Target, the probable endolytic peptidoglycan transglycosylase RlpA from Bacteroidota (possibly one domain of it): MKKFLYLFVTIIVFTSCGKYVTKTGKASYYSDNLRGNKTANGERYQPSEYTAAHKKLPFNTTVKVTNLNNNKTVTVRINDRGPYVSGRIIDLSKAAAKELGMLNSGVVNVKIKYKRKNQ

Starting nanobody, numbered sequentially along its chain: QVQLVESGGGVVQAGGSLRLSCAASGSGFTILAMAWYRQAPGNVRRLVAAIDASDGTTNYEDSVRGRFTISRDNAENTVSLQMNSLKPEDTAIYYCNVLALDLGDGGVFKSWGQGTQVTVSS

Predicted starting complex, target first:
């Protein structure tokens, strides 16, 4: 019973963790001028929230972002679309960019990690 | 600030064509990308097509690929959307969008046009 439960829990953990996807590219952050503007999912942008734009990930996907210059990380939720700029893979809220230590640089190289939904 | 002026919407029969145009003006920014979004009643705004301002790379929503073409006139900061083989499900308000670098605070911002109605009758 306990060994079967542990095996069942192990299978669930593997299934729940799924395959993670890692991508690299450039990130920028939102100007304060966007405060209160609607994002692509219909929410209003709040600079103090940990949110981001991505070209294709489903809304509300959780993404771990690593600034490759300083190894700082932040976790964000996708609530917007874009950036449709070559080489850029994510635009971050002001709070997320501040936590990544990127406000002085403006644009930084990042790694993003997220859980892929199984087919 | 960015001002966006859209034109070209209207009513058209299924199978017809329309061309949308949007001109961006103002100062204090650098345009990074231009795009068209659309919003049907009761839905969120969704990307239709986007174009990178520097290298011209395009992105299309799957349902419009092969029917719609986004293009940009670099000299006038104007983006156009040629919409061919229009279908009733293309009926929506179409919004011009700009992604720009704010030269004042170093962040990026989006600016939106007022929207132009496209209605495709069967």

All structures and changes in binding described here were predicted by computation, not measured.

## Step 1: D55N and V108E

D55N with V108E was predicted to impair binding, so the starting design remained the template. In CDR3, E108 kept the backbone hydrogen bonds to target Y29 and S31 but lost valine's packing against Y30. It formed a salt bridge with target R88 while approaching D91, whose like charge may have offset that gain. Binder N55 still hydrogen-bonded to target S86.

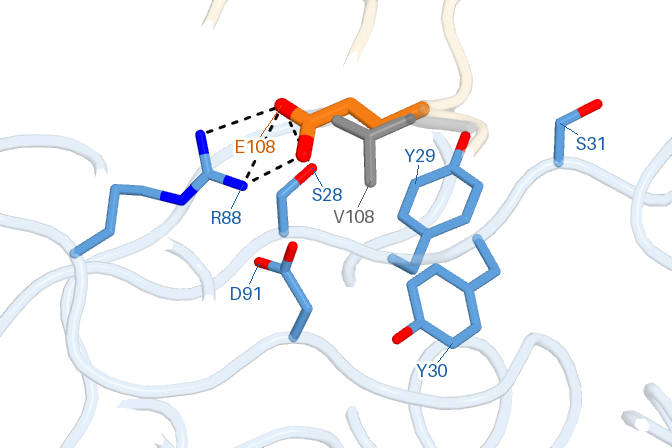
V108E near target Y30, R88 and D91, with the old side chain gray, the new one orange and target residues blue. Only one of the repeated predictions is pictured each time, with dashes for its possible hydrogen bonds; only those that persist from model to model count as bonds in the text.

## Step 2: A53V and D105S

With A53V and D105S, computed binding went up, and this variant became the template. Binder position 53 made no steady target contact before or after. S105 gave up aspartate's hydrogen bonds to target S31 and the D32 backbone, while framework R45 gained a backbone hydrogen bond to target A40. The contacts at the mutated positions did not explain the improvement.

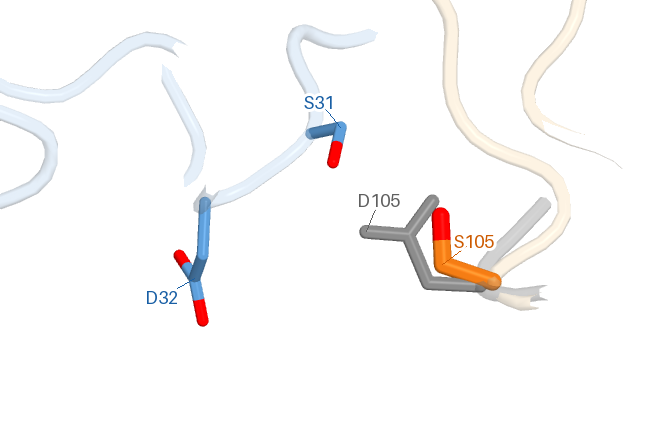
D105S beside target S31 and D32.

## Step 3: L99M and S105A

The L99M and S105A variant underperformed the template in silico. In CDR3, M99 retained leucine's contact with target P83 and also reached V85, while A105, like serine, only grazed the target. Framework R45 lost its packing against target A40, but no clear cause emerged.

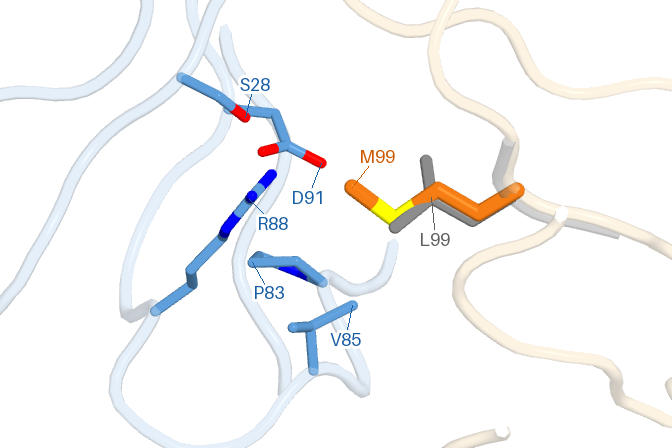
L99M among target P83, V85 and D91.

## Step 4: L32R and D52Y

L32R with D52Y was expected to reduce affinity sharply, and the complex could not be modelled reliably. In the template, binder L32 lay at the edge of target V85 and R88, and binder D52 hydrogen-bonded to the side chain and backbone of target S86. Arginine may have repelled R88, or tyrosine may have been too bulky beside S86.

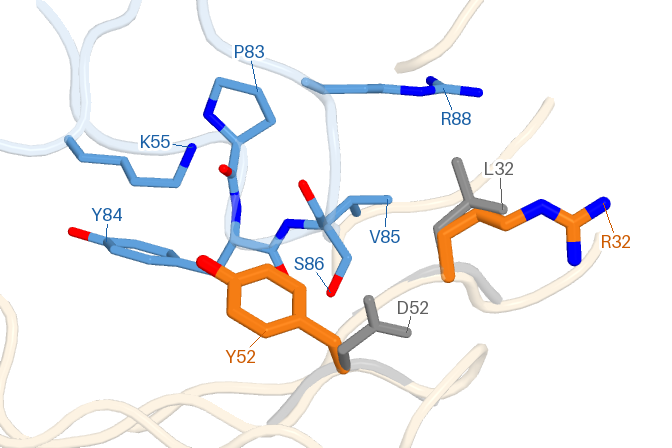
L32R and D52Y laid onto the template's pose, near target V85, S86 and R88.

## Step 5: D52E and L99M

Pairing D52E with L99M sent computed binding far down and left the binder's placement uncertain. L99M had accompanied a milder loss in step 3, which cast suspicion on D52E. Glutamate kept the charge, but its extra length may have disrupted the hydrogen bonds to target S86.

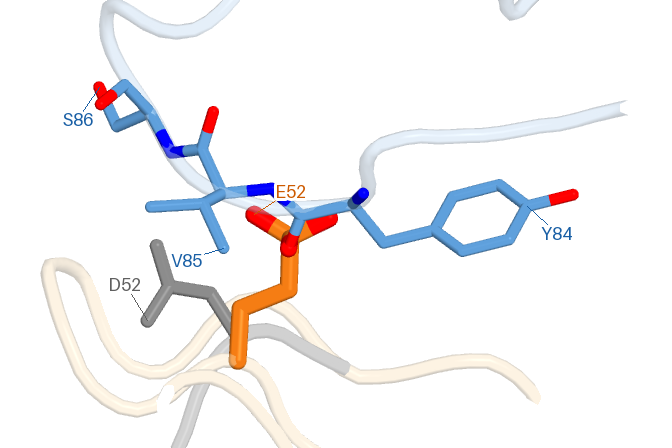
D52E beside target Y84, V85 and S86.

## Step 6: D52S and L99D

D52S and L99D together were predicted to impair binding. The small, polar S52 preserved hydrogen bonding to target S86 and added contact with V85. Binder D99 exchanged packing against target P83 for contact with V85 and a salt bridge to R88. Like E108 earlier, it brought negative charge close to target D91, a plausible penalty.

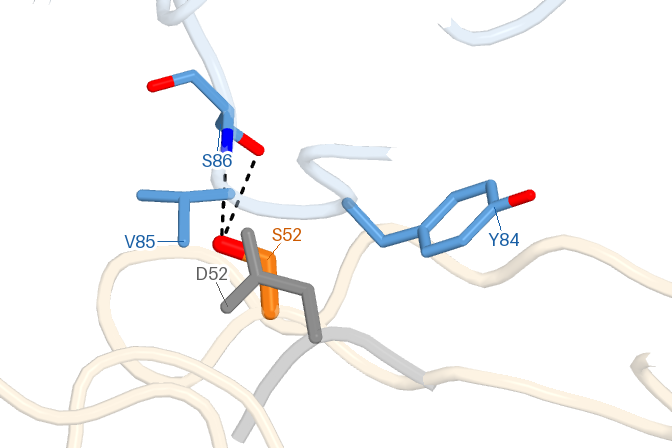
D52S with target Y84, V85 and S86.

## Step 7: A50I and D102P

The variant carrying A50I and D102P greatly underperformed in silico, yielding no dependable binding geometry. Binder A50 had rested against target Y84, and binder D102 had hydrogen-bonded to target S31 and N33. Isoleucine may have crowded Y84, while proline removed the carboxylate and could have distorted CDR3.

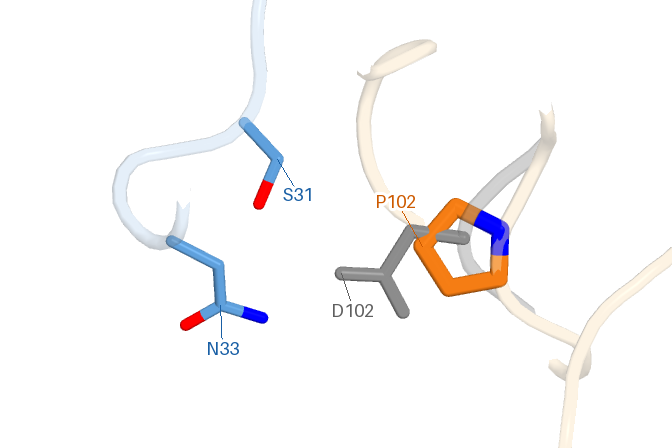
D102P laid onto the template's pose, near target S31 and N33.

## Step 8: D55L and S105H

After D55L and S105H, computed binding went down. L55 replaced a hydrogen bond to target S86 with simple packing, probably a poorer match for a hydroxyl group. Binder H105 only brushed target Y29, S31 and N33, offering little apparent compensation.

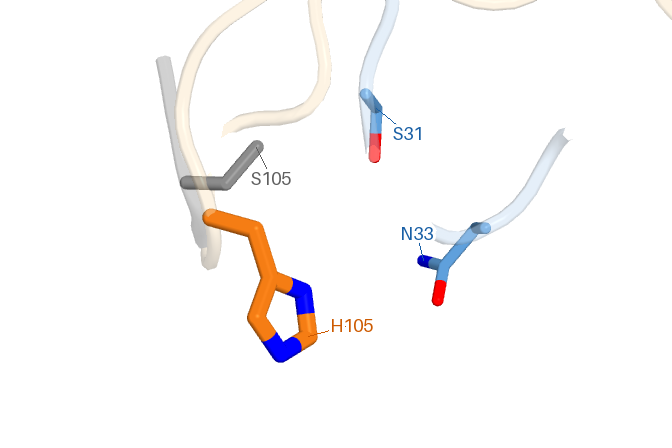
S105H beside target S31 and N33.

## Step 9: D52M and L99F

D52M combined with L99F was expected to reduce affinity greatly, and no trustworthy complex emerged. Methionine could not reproduce aspartate's hydrogen bonds to target S86, which may have contributed. Its effect could not be separated from that of replacing the leucine beside target P83.

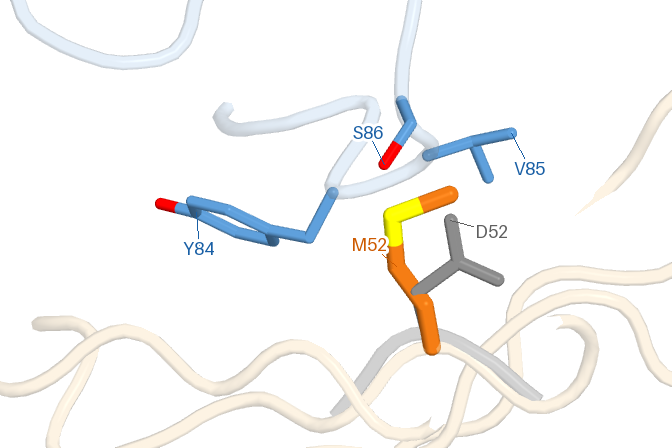
D52M laid onto the template's pose, near target Y84, V85 and S86.

## Step 10: L99Y, S105E and K110H

L99Y, S105E and K110H were together predicted to improve binding, and all entered the template. Whereas leucine had contacted target P83, Y99 lay against P83, V85 and D91 and hydrogen-bonded to S28 and D91. A ring tipped with a hydroxyl seemed well suited to this partly nonpolar, partly polar patch.

The other mutations looked less helpful, although none was tested alone. Binder H110 lost lysine's salt bridge to target D80 and hydrogen bonds to Y30 and R81, and binder E105 sat near the like-charged target D32.

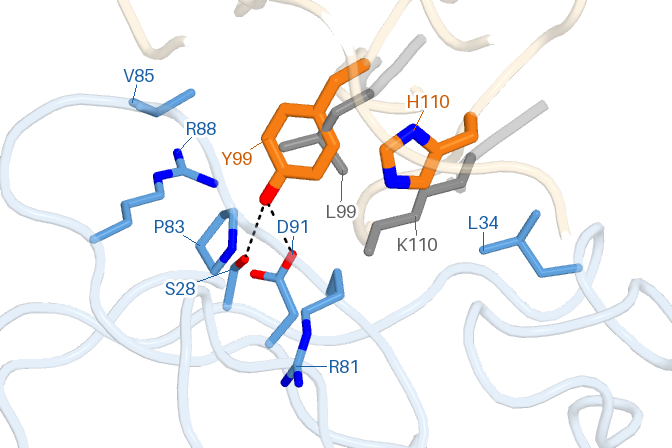
L99Y and K110H among target S28, L34, R81, P83, V85 and D91.

## Step 11: Y99R and G106Y

With Y99R and G106Y, computed binding dropped steeply, and the binder could not be placed with confidence. Arginine removed the tyrosine ring and hydroxyl and may have been repelled by target R88. Binder G106 had skimmed target Y29 and S31, where a tyrosine might not have fitted.

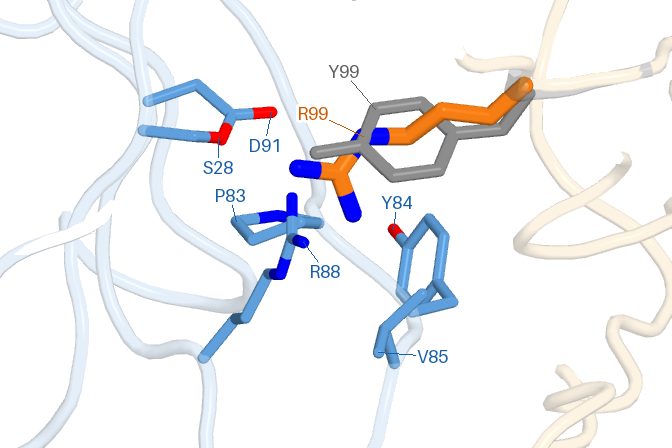
Y99R laid onto the template's pose, near target S28, R88 and D91.

## Step 12: E105H, V108R and H110F

The combination of E105H, V108R and H110F underperformed by a wide margin in silico, with no reliable docking. Binder V108 had lain against target Y30 while pairing with the backbone of Y29 and S31, an arrangement that a long, charged arginine may have upset. Binder E105 and H110 had offered little favorable contact, but their replacements could also have contributed.

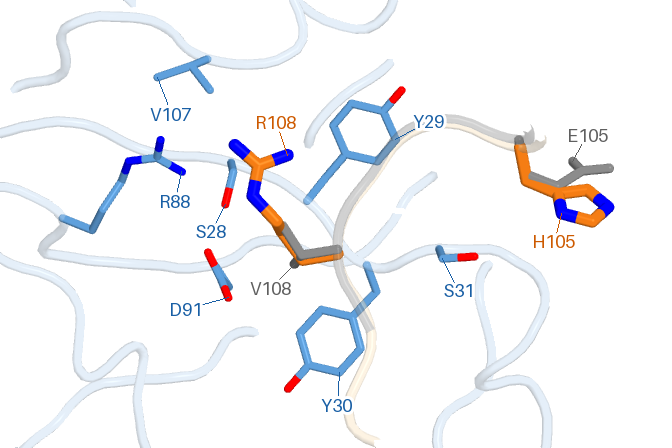
V108R and E105H near target Y29, Y30, S31 and R88.

## Step 13: S54K and G107S

S54K with G107S was expected to enhance affinity, and both were carried into the template. Binder position 54 made no steady target contact as either residue. S107 settled against target Y29 and S31, which glycine had only grazed, suggesting a closer CDR3 fit. Nearby, binder E105 gained a hydrogen bond to target S31, while binder D102 lost its bonds to target S31 and N33.

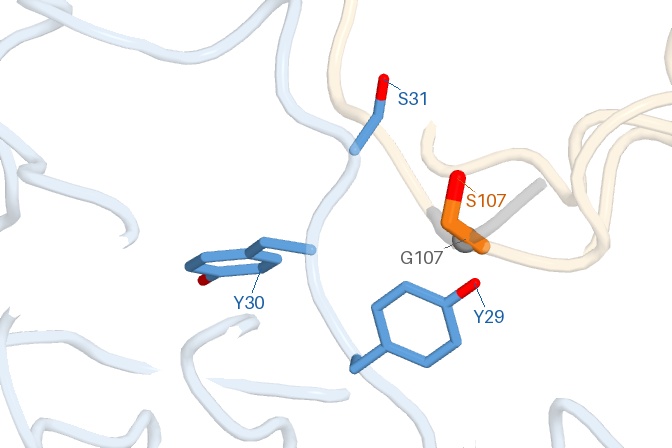
G107S beside target Y29, Y30 and S31.

## Step 14: A50V, D52M and F109L

A50V, D52M and F109L jointly lowered computed binding. Binder V50 still contacted target Y84, and binder L109 kept target L34 while adding S31. In CDR2, M52 lay against target Y84, and positions 52, 55 and 57 all lost their hydrogen bonds to target S86, a likely cost. Unlike in step 9, a complex containing M52 could be modelled.

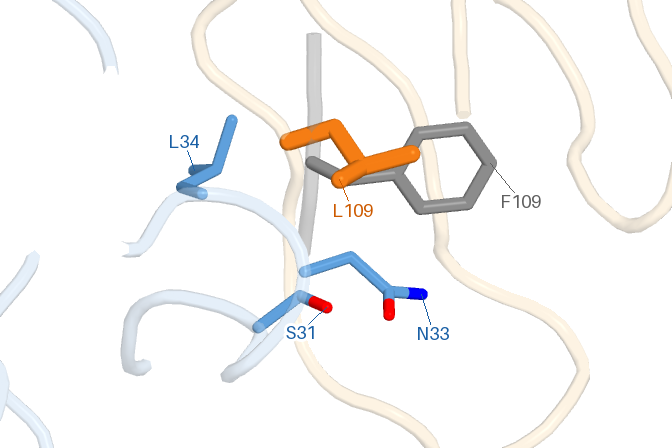
F109L near target S31, N33 and L34.

## Step 15: L32F, Y99D and E105P

L32F, Y99D and E105P were predicted to impair binding severely. D99 traded tyrosine's packing and hydrogen bonds for a salt bridge to target R88, again beside the like-charged D91. Binder P105 lost glutamate's hydrogen bonds to target Y29 and S31 and its salt bridge to K94. New packing between binder F32 and target V85 apparently did not compensate.

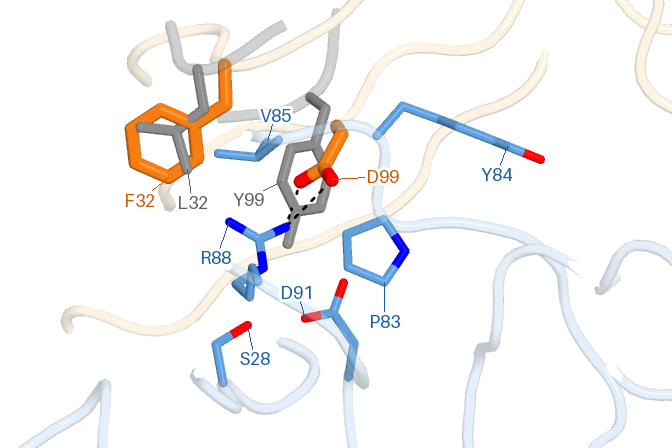
Y99D and L32F among target V85, R88 and D91.

## Step 16: Y99F and F109L

The Y99F and F109L variant strongly underperformed the template in silico. F99 still lay against target P83, V85 and D91 but lacked the hydrogen bonds to S28 and D91, pointing to a role for the tyrosine hydroxyl. Binder L109 retained contact with target L34, yet it had also accompanied the decline in step 14 and may have shared responsibility.

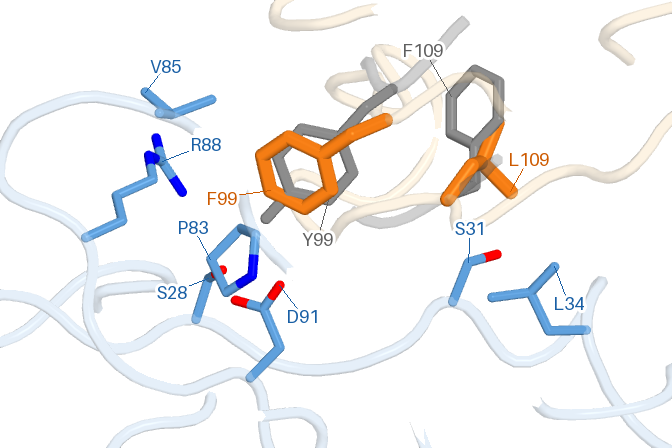
Y99F and F109L with target S28, L34, P83, V85 and D91.

## Final design

The best design was the template from step 13, which carried A53V, S54K, L99Y, D105E, G107S and K110H relative to the start. It far outperformed the starting nanobody in silico, and its interface was modelled with confidence.

Final sequence: QVQLVESGGGVVQAGGSLRLSCAASGSGFTILAMAWYRQAPGNVRRLVAAIDVKDGTTNYEDSVRGRFTISRDNAENTVSLQMNSLKPEDTAIYYCNVYALDLGEGSVFHSWGQGTQVTVSS

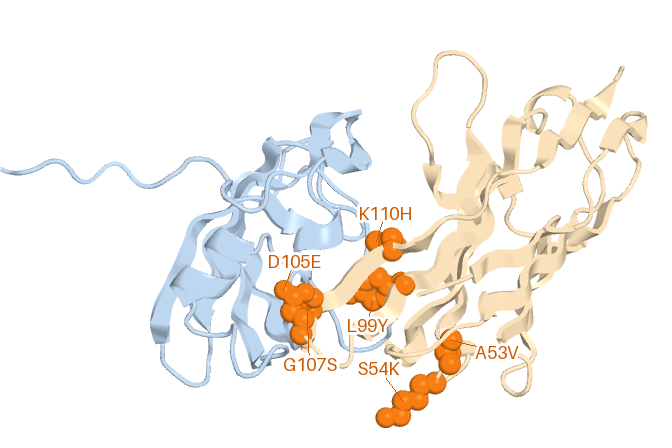
The final complex, with the target pale blue, the binder pale orange and side chains that differ from the start as orange spheres.

## What the predictions favored

In CDR3, the predictions favored tyrosine at position 99, with its ring against target P83 and V85 and its hydroxyl bonded to S28 and D91. Along target residues 28 to 34, they favored a small serine at binder position 107, valine at 108 with its backbone pairing intact, and phenylalanine at 109. Glutamate at binder position 105 was accommodated near target D32, reaching S31 and K94.

In CDR2, they favored short polar side chains, D52, D55 and T57, around target S86. Binder A50 and N59, with framework L47, cradled target Y84.

Changes to avoid included longer side chains at binder position 52, charged residues at 99 or 108 near target R88 and D91, loss of the hydroxyl at binder position 99, and proline at 102 or 105. Because mutations were always made in combination, these preferences remained inferences.